Biochemist: Beta-toxin Cl13 offers a chemically mixed site: a helix where arginines sit beside leucine, flanked by loops rich in tyrosine. How does an antibody Fv satisfy charge, hydrogen bonding and nonpolar packing all at once?

Target sequence: KEGYLVDYHTGCKYTCAKLGDNDYCVRECRLRYYQSAHGYCYAFACWCTHLYEQAVVWPLPNKRCKGK

Starting Fv: VH: QVQLVQSGAEVKKPGSSVKVSCKASGGTFRYIAISWVRQAPGQGLEWMGGIFQLLGTINYAQKFQGRVTITADESTSTAYMELSSLRSEDTAVYYCARPIGERHQVFDIWGQGTMVTVSS VL: DIQMTQSPSTLSASVGDRVTITCRASRDINEYLAWYQQKPGKAPKLLIYLADYLKSGVPSRFSGSGSGTEFTLTISSLQPDDFATYYCQQFIADTPATFGGGTKVEIK

Modelled complex:
């Protein structure tokens, strides 16, 4: 499974400063989903890969990002 | 801005049970995982177990297996920890805390703590 | 369970001192280690996770290092607000969280 890293509090994606900047996104994906997870910056937000099937990714079922 | 507010201090007799509440606010309760950590006076920290309703998971530390029950009530946004067959060694401050991750226990938000005193 | 051994148990220091606290895991935990600060009567506060990643809002005088089984927390120049007890904690997925015994940093 893969998807955008989501903030459970806000429902928003985790933004990143550069396309393909992996260091920040790798750390955040591994913090959320553990060491098998990988990540990179995709369309200015952290995209996580190698996730287990039940991993929660953006968008949340009942929580909208306040910026929309 | 997630906040965890716990129930007040309790004094209990050996052999009885205690049920501590942890009310979550500032977020959607289903997405707020809750773990329980205790600290005996002058001692370190001990994880007891946790619940994450979104993932359908409840985990207990083996030391407390059979004595601890962790539940959640989504209608009141409240998690509960019940510890049975209390002994004097169970005298501690009991914290609820929110883990950051889905499958591991590192805590960025803590309740204020609930003192439970077990004495004859 | 993964046992965490923390040293020293107590440390006396003055404002401005460099303070180093060590934490040793009973087996390889990769980088899955956190550091907490706790003041009397208060809940622990997360300082560092993933061994060296400083939580937002934590002063830059705090730093962490290590991987595998041996980890350190360093305070580069101790401040009055830093007199507290510090705990390490492993957070390997699907394991019970376990904490070090704590290091009390006291005024010399």

Structural biologist: We can ask that one trial at a time, comparing each variant with the incumbent, the best design so far. Every structure and outcome here is a computer's prediction, not a measurement. H: and L: mark the antibody's heavy and light chains, target residues have no prefix, and numbering is sequential along each chain.

Biochemist: The first trial is H:E102->R, in CDR-H3. The glutamate hydrogen-bonds to Y8, Y52 and the V56 backbone, pairs backbones with R32, and packs against R32, Y33, Y52, A55 and V56.

Structural biologist: Computed binding goes down sharply, and no reliable complex emerges. A carboxylate accepts hydrogen bonds, whereas the longer, positive arginine donates them, so it probably cannot serve the same partners.

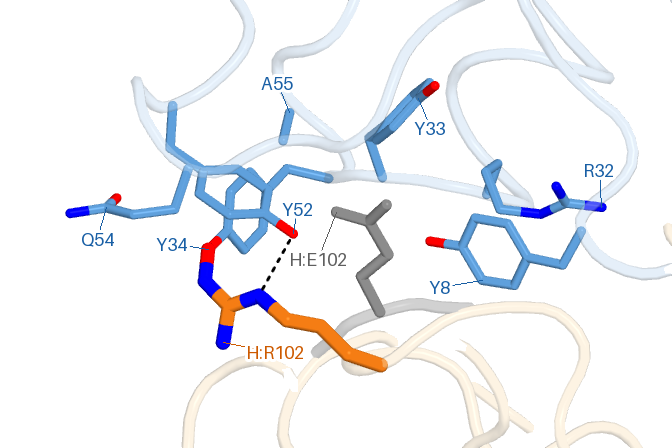
H:E102->R near Y8, R32, Y33 and Y52, with the old side chain gray, the new one orange and target residues blue. In every panel, a dashed line is a polar contact in that particular model; the text counts only contacts that most of the models share.

Biochemist: What about H:F52->V, H:G101->W, H:R103->I and L:Y53->N together? H:F52 rests on Y8, H:G101 grazes L31 and R32, H:R103 lies against Y52, and L:Y53 against R27.

Structural biologist: A large predicted loss, with the binding mode unresolved. Tryptophan may crowd the helix while the smaller replacements give up packing, but their effects cannot be separated.

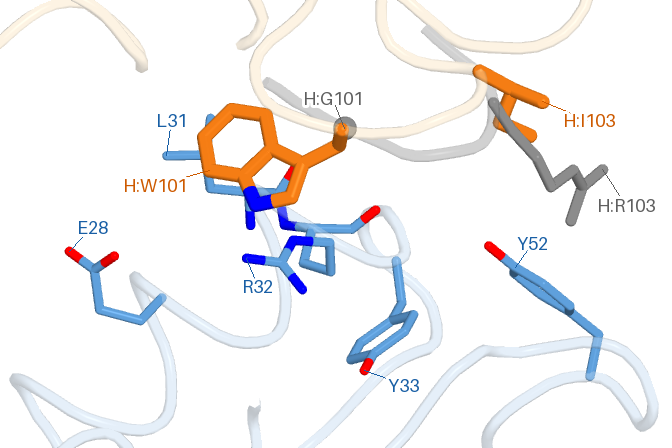
H:G101->W and H:R103->I, laid onto the earlier design's pose, near L31, R32 and Y52.

Biochemist: H:L54->G removes a CDR-H2 side chain that touches V56. What follows?

Structural biologist: It underperforms in silico, and its placement is uncertain. Leucine against valine is a simple hydrophobic contact; glycine presumably forfeits it and may loosen the loop too.

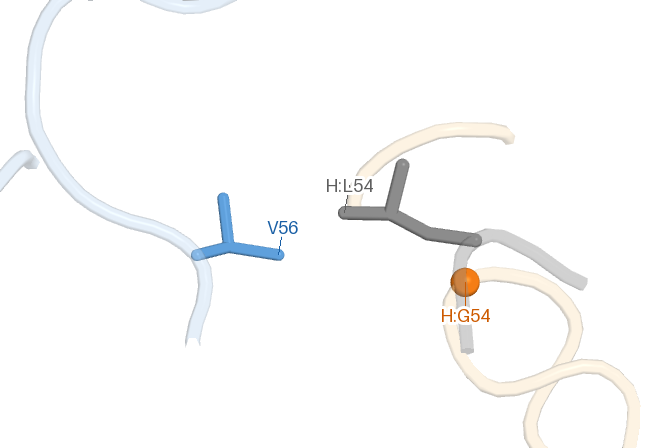
H:L54->G, laid onto the earlier design's pose, beside V56.

Biochemist: Next come H:H104->Y, L:Y32->E, L:L50->Q and L:Y53->R. H:H104 packs on L31 and hydrogen-bonds to its backbone, and L:Y32 does likewise with Q35. L:L50 touches R27 and L31, and L:Y53 touches R27.

Structural biologist: The set is predicted to be strongly deleterious, with no dependable docking. Placing arginine near R27 and a polar amide near L31 could both hurt, though neither is tested alone.

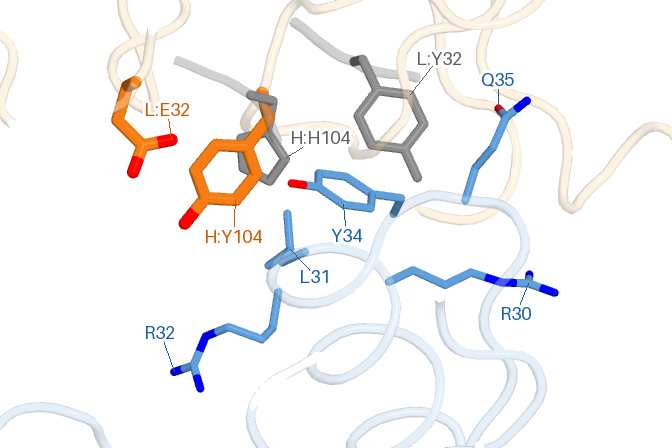
H:H104->Y and L:Y32->E near R30, L31 and Q35.

Biochemist: And L:L50->Y by itself, at that CDR-L2 contact with R27 and L31?

Structural biologist: It falls far below the incumbent in silico, leaving no contacts to trust. My inference is that leucine fits this space against the helix, and a long, rigid ring does not.

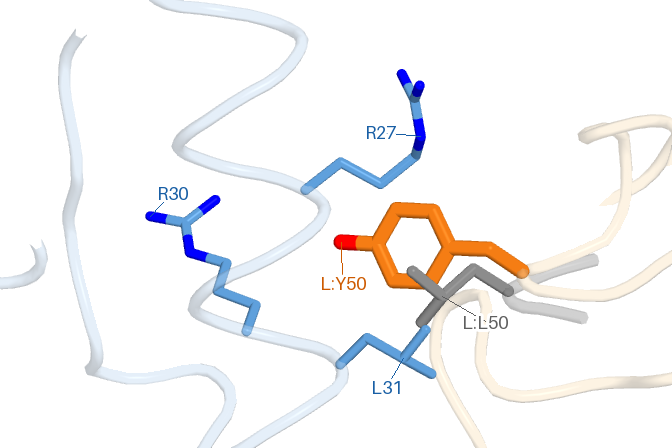
L:L50->Y beside R27, R30 and L31.

Biochemist: Consider H:H104->Q, L:Y53->F, L:I92->T and L:A93->P. The histidine engages L31, the tyrosine R27 and the alanine Y34, while L:I92 has no lasting target contact.

Structural biologist: Computed binding goes down, and the complex is poorly defined. Proline could reshape CDR-L3, or glutamine could miss the L31 backbone; this trial cannot say which, if either.

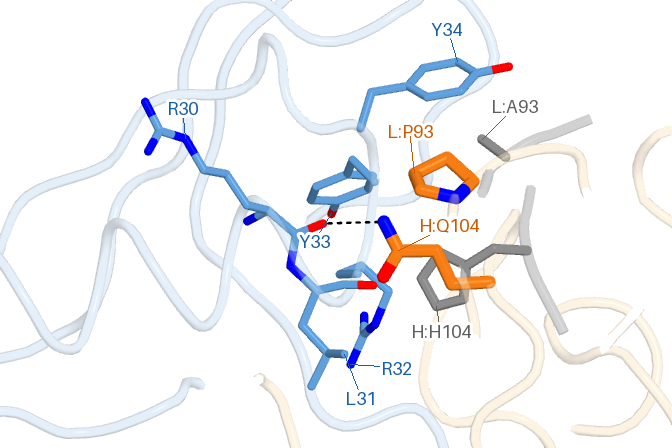
H:H104->Q and L:A93->P near L31, Y33 and Y34.

Biochemist: How do H:F52->I, H:L54->N, L:E31->M and L:A93->I fare? The original residues contact Y8, V56, R30 and Y34 respectively, L:E31 through a salt bridge.

Structural biologist: They bring a large predicted loss and no credible pose. Methionine cannot form that salt bridge, and asparagine is a poor partner for valine, but the cause may lie anywhere in the group.

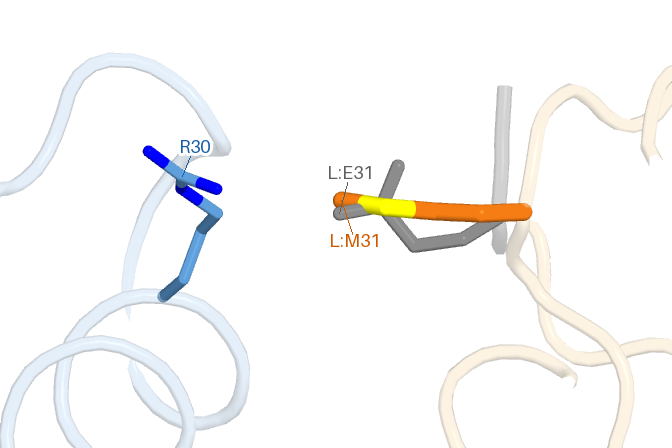
L:E31->M beside R30.

Biochemist: H:E102->I puts a nonpolar side chain where glutamate bonds to Y8, Y52 and the V56 backbone. The result?

Structural biologist: It underperforms badly in silico and finds no settled position. Isoleucine could offer packing, but its side chain makes no hydrogen bonds, which suggests that packing alone is insufficient here.

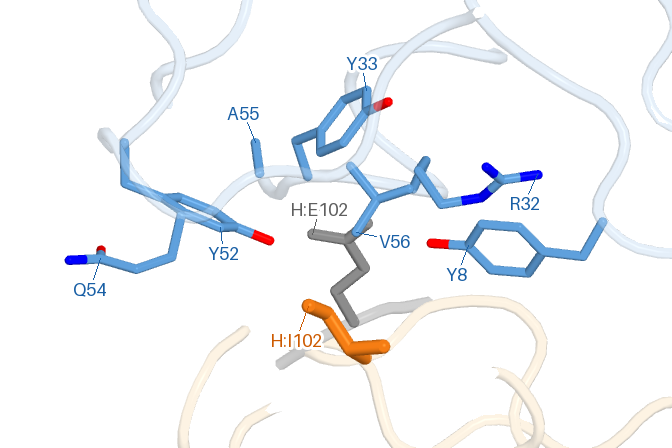
H:E102->I, laid onto the earlier design's pose, among Y8, R32, Y52 and V56.

Biochemist: In CDR-H1, H:Y31 packs against Y8 and L60 and hydrogen-bonds to the N62 backbone. What does H:Y31->L do?

Structural biologist: It is predicted to be neutral, so the incumbent stays. Leucine keeps both packing partners and loses the N62 bond, while H:I100 gains a backbone hydrogen bond to R32. Nonpolar coverage may be the main job here, or the new bond may offset the lost one.

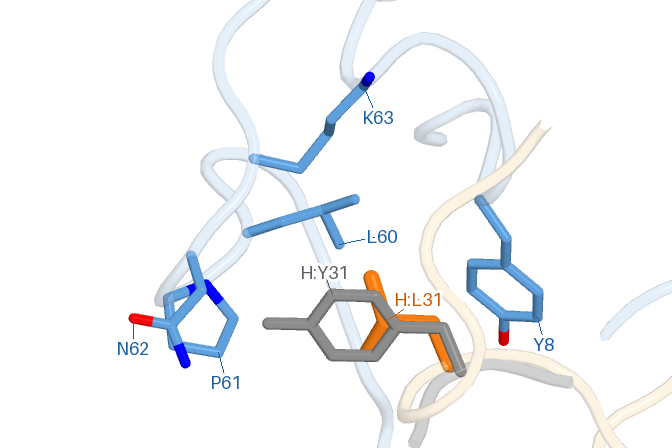
H:Y31->L near Y8, L60 and N62.

Biochemist: And H:E102->H, at the center of that network with Y8, Y52 and V56?

Structural biologist: Computed binding drops steeply, with no trustworthy arrangement of the partners. Histidine can hydrogen-bond, but it lacks the negative charge and paired oxygens. Alongside arginine and isoleucine, it suggests a specific need for glutamate's shape and acceptor chemistry.

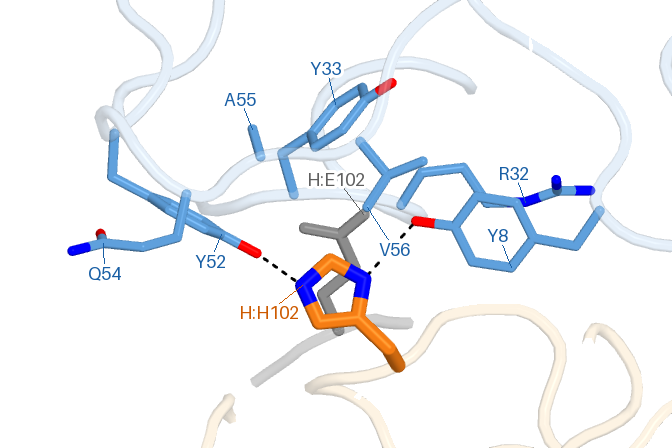
H:E102->H among Y8, R32, Y52 and V56.

Biochemist: Take H:F52->I, H:E102->L, H:V106->R and L:F91->Y. H:F52 meets Y8, H:E102 holds its polar network, H:V106 just brushes L31, and L:F91 packs against L31.

Structural biologist: The combination is predicted to be highly deleterious, and its interface cannot be read. Losing the glutamate could suffice, judging from the single substitutions, so we learn little about the others.

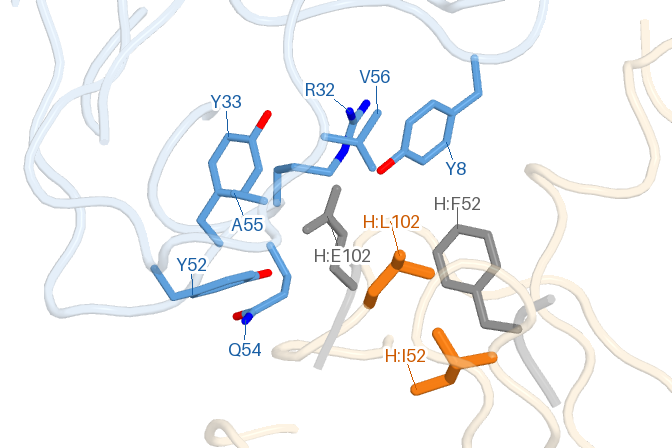
H:E102->L and H:F52->I, laid onto the earlier design's pose, near Y8, Y52 and V56.

Biochemist: What of H:Y31->H, H:F52->I, L:I92->F and L:A93->E? H:Y31 touches Y8, L60 and N62, H:F52 also touches Y8, L:A93 meets Y34, and L:I92 has no regular partner.

Structural biologist: A large predicted loss, without a convincing pose. Both heavy-chain changes alter the cover over Y8, which might matter, although the CDR-L3 changes could equally be responsible.

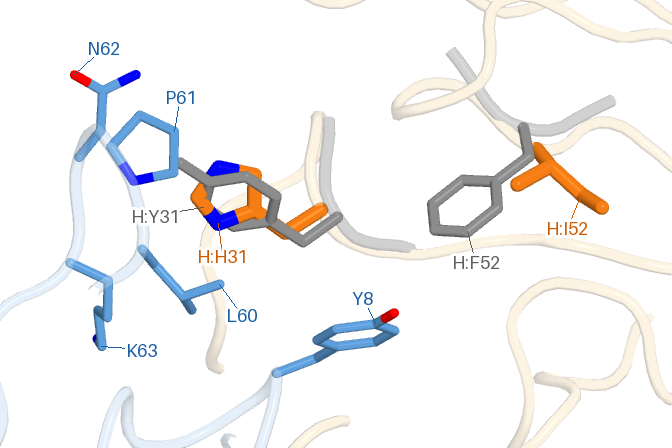
H:Y31->H and H:F52->I near Y8, L60 and N62.

Biochemist: Now H:F52->L, H:V106->E, L:Y32->F and L:I92->V. The first two positions contact Y8 and, faintly, L31. L:Y32 packs on Q35 and bonds to its backbone; L:I92 makes no consistent contact.

Structural biologist: This variant underperforms by a wide margin in silico, and its docking is unclear. A charge beside L31 may be costly, as may the missing tyrosine hydroxyl. Every set replacing H:F52 so far has lost heavily, but that substitution always has company.

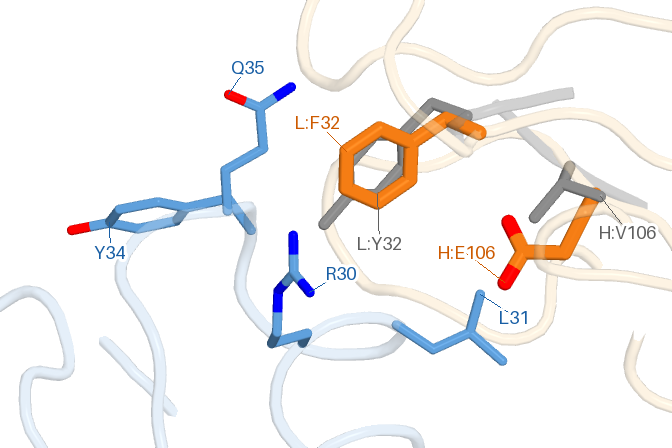
L:Y32->F and H:V106->E near L31, Y34 and Q35.

Biochemist: H:F29->I changes a CDR-H1 residue with no stable contact to the target. What happens?

Structural biologist: It outperforms in silico and becomes the incumbent. Isoleucine makes no stable contact either, but H:Y31 gains a hydrogen bond to the P61 backbone, and H:L54 now packs on Y8 and P61. The effect seems indirect, perhaps through altered packing beneath the loops.

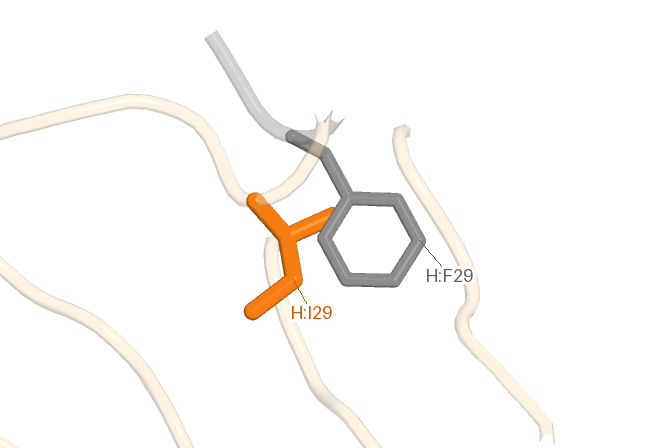
H:F29->I, with no target residue close enough to be drawn.

Biochemist: With H:I29 carried forward, L:L50 rests against R27. How about L:L50->P?

Structural biologist: Computed binding goes down. Proline loses R27 and only skims L31. H:H104 gives up a bond to the R30 backbone and packs on Y34, which H:R103 leaves, while H:Y31 switches its bond from P61 to N62. Given the tyrosine result too, this spot seems to suit leucine's size and shape.

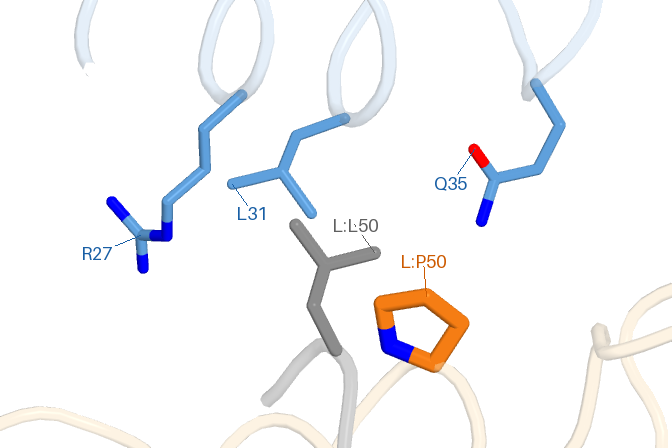
L:L50->P near R27, L31 and Q35.

Biochemist: L:F91->Y adds just a hydroxyl to the CDR-L3 ring that packs on L31. How does it compare?

Structural biologist: It is a large predicted loss. The ring now hardly reaches L31, H:H104 loses its bond to the R30 backbone, and H:L55 parts from V56. There is probably no room or partner for a hydroxyl in this nonpolar spot.

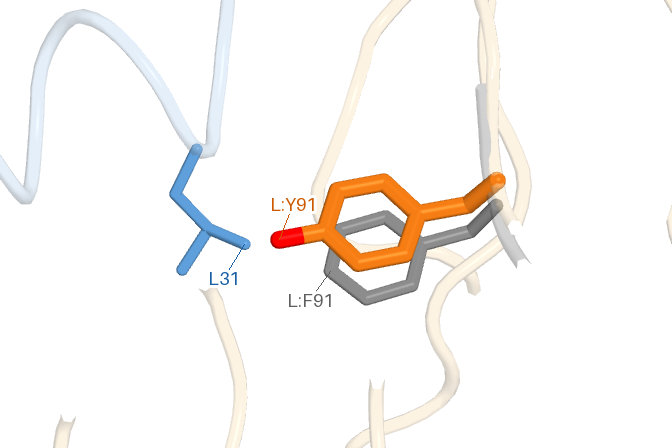
L:F91->Y beside L31.

Biochemist: Next are H:P99->R, H:H104->N, H:V106->L and L:Y32->W. H:P99 has no persistent contact. In this incumbent, H:H104 packs on L31 and bonds to the R30 and Y33 backbones, H:V106 grazes L31, and L:Y32 packs on Q35.

Structural biologist: The set is predicted to be beneficial and takes over as incumbent. H:L106 packs on L31, and L:W32 spans R30, L31 and Q35. H:N104 bonds to the L31 backbone, H:I100 gains a backbone bond to R32, and H:R99 has no steady partner. Fuller burial of L31 is a plausible explanation, but no single substitution can take the credit.

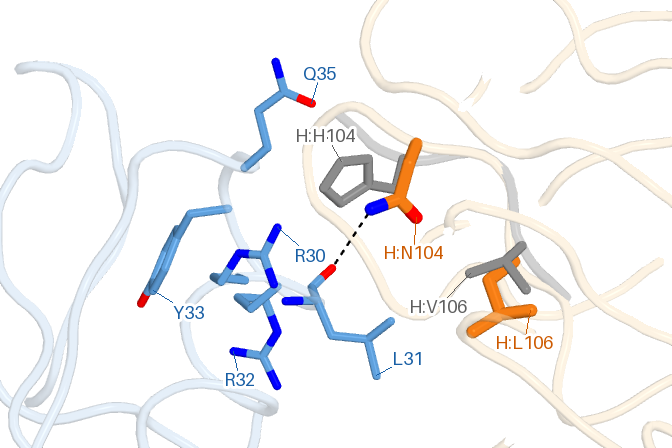
H:H104->N and H:V106->L near R30, L31, R32 and Y33.

Biochemist: On that background, what about H:G27->L, H:G101->M, H:R103->N and H:L106->Y? H:G27 lightly touches H9, and H:G101 brushes L31 and R32. H:R103 packs on Y34 and Y52, and H:L106 on L31.

Structural biologist: Computed binding falls a long way, and no pose is dependable. Replacing the glycines may strain or crowd their loops, and asparagine lacks arginine's reach, but these remain guesses.

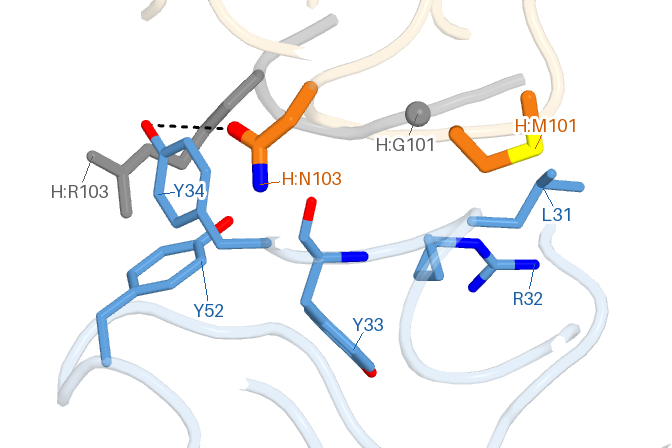
H:R103->N and H:G101->M near L31, R32, Y34 and Y52.

Biochemist: Which design is best overall?

Structural biologist: The one carrying H:F29->I, H:P99->R, H:H104->N, H:V106->L and L:Y32->W. It far outperforms the start in silico, although its modelled interface is only moderately certain.

Final Fv: VH: QVQLVQSGAEVKKPGSSVKVSCKASGGTIRYIAISWVRQAPGQGLEWMGGIFQLLGTINYAQKFQGRVTITADESTSTAYMELSSLRSEDTAVYYCARRIGERNQLFDIWGQGTMVTVSS VL: DIQMTQSPSTLSASVGDRVTITCRASRDINEWLAWYQQKPGKAPKLLIYLADYLKSGVPSRFSGSGSGTEFTLTISSLQPDDFATYYCQQFIADTPATFGGGTKVEIK

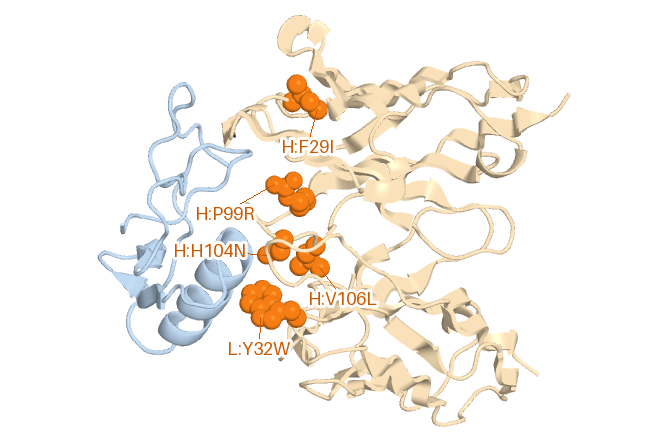
The whole final complex, with the target pale blue, the binder pale orange and side chains that differ from the start as orange spheres.

Biochemist: So what does this target want from a binder?

Structural biologist: The predictions favor a glutamate at H:102, hydrogen-bonding to Y8, Y52 and the V56 backbone, and a close hydrophobic shell around L31. That shell comprises H:I100, H:L106, L:W32, L:Y49, L:L50 and L:F91, with H:N104 bonding to the backbone. Single substitutions support leucine at L:50 and phenylalanine at L:91 most directly.

Over Y8, V56 and L60, they favor nonpolar cover: leucine at H:54 and tyrosine or leucine at H:31, apparently helped by isoleucine at H:29, away from the contact surface. H:F52 on Y8, H:R103 on Y34 and Y52, L:Y53 on R27 and the salt bridge from L:E31 to R30 all persist, though none is tested alone.

The predictions argue against basic or nonpolar replacements for H:E102, a hydroxyl on L:F91, tyrosine or proline at L:50, and stripping the side chain from H:L54.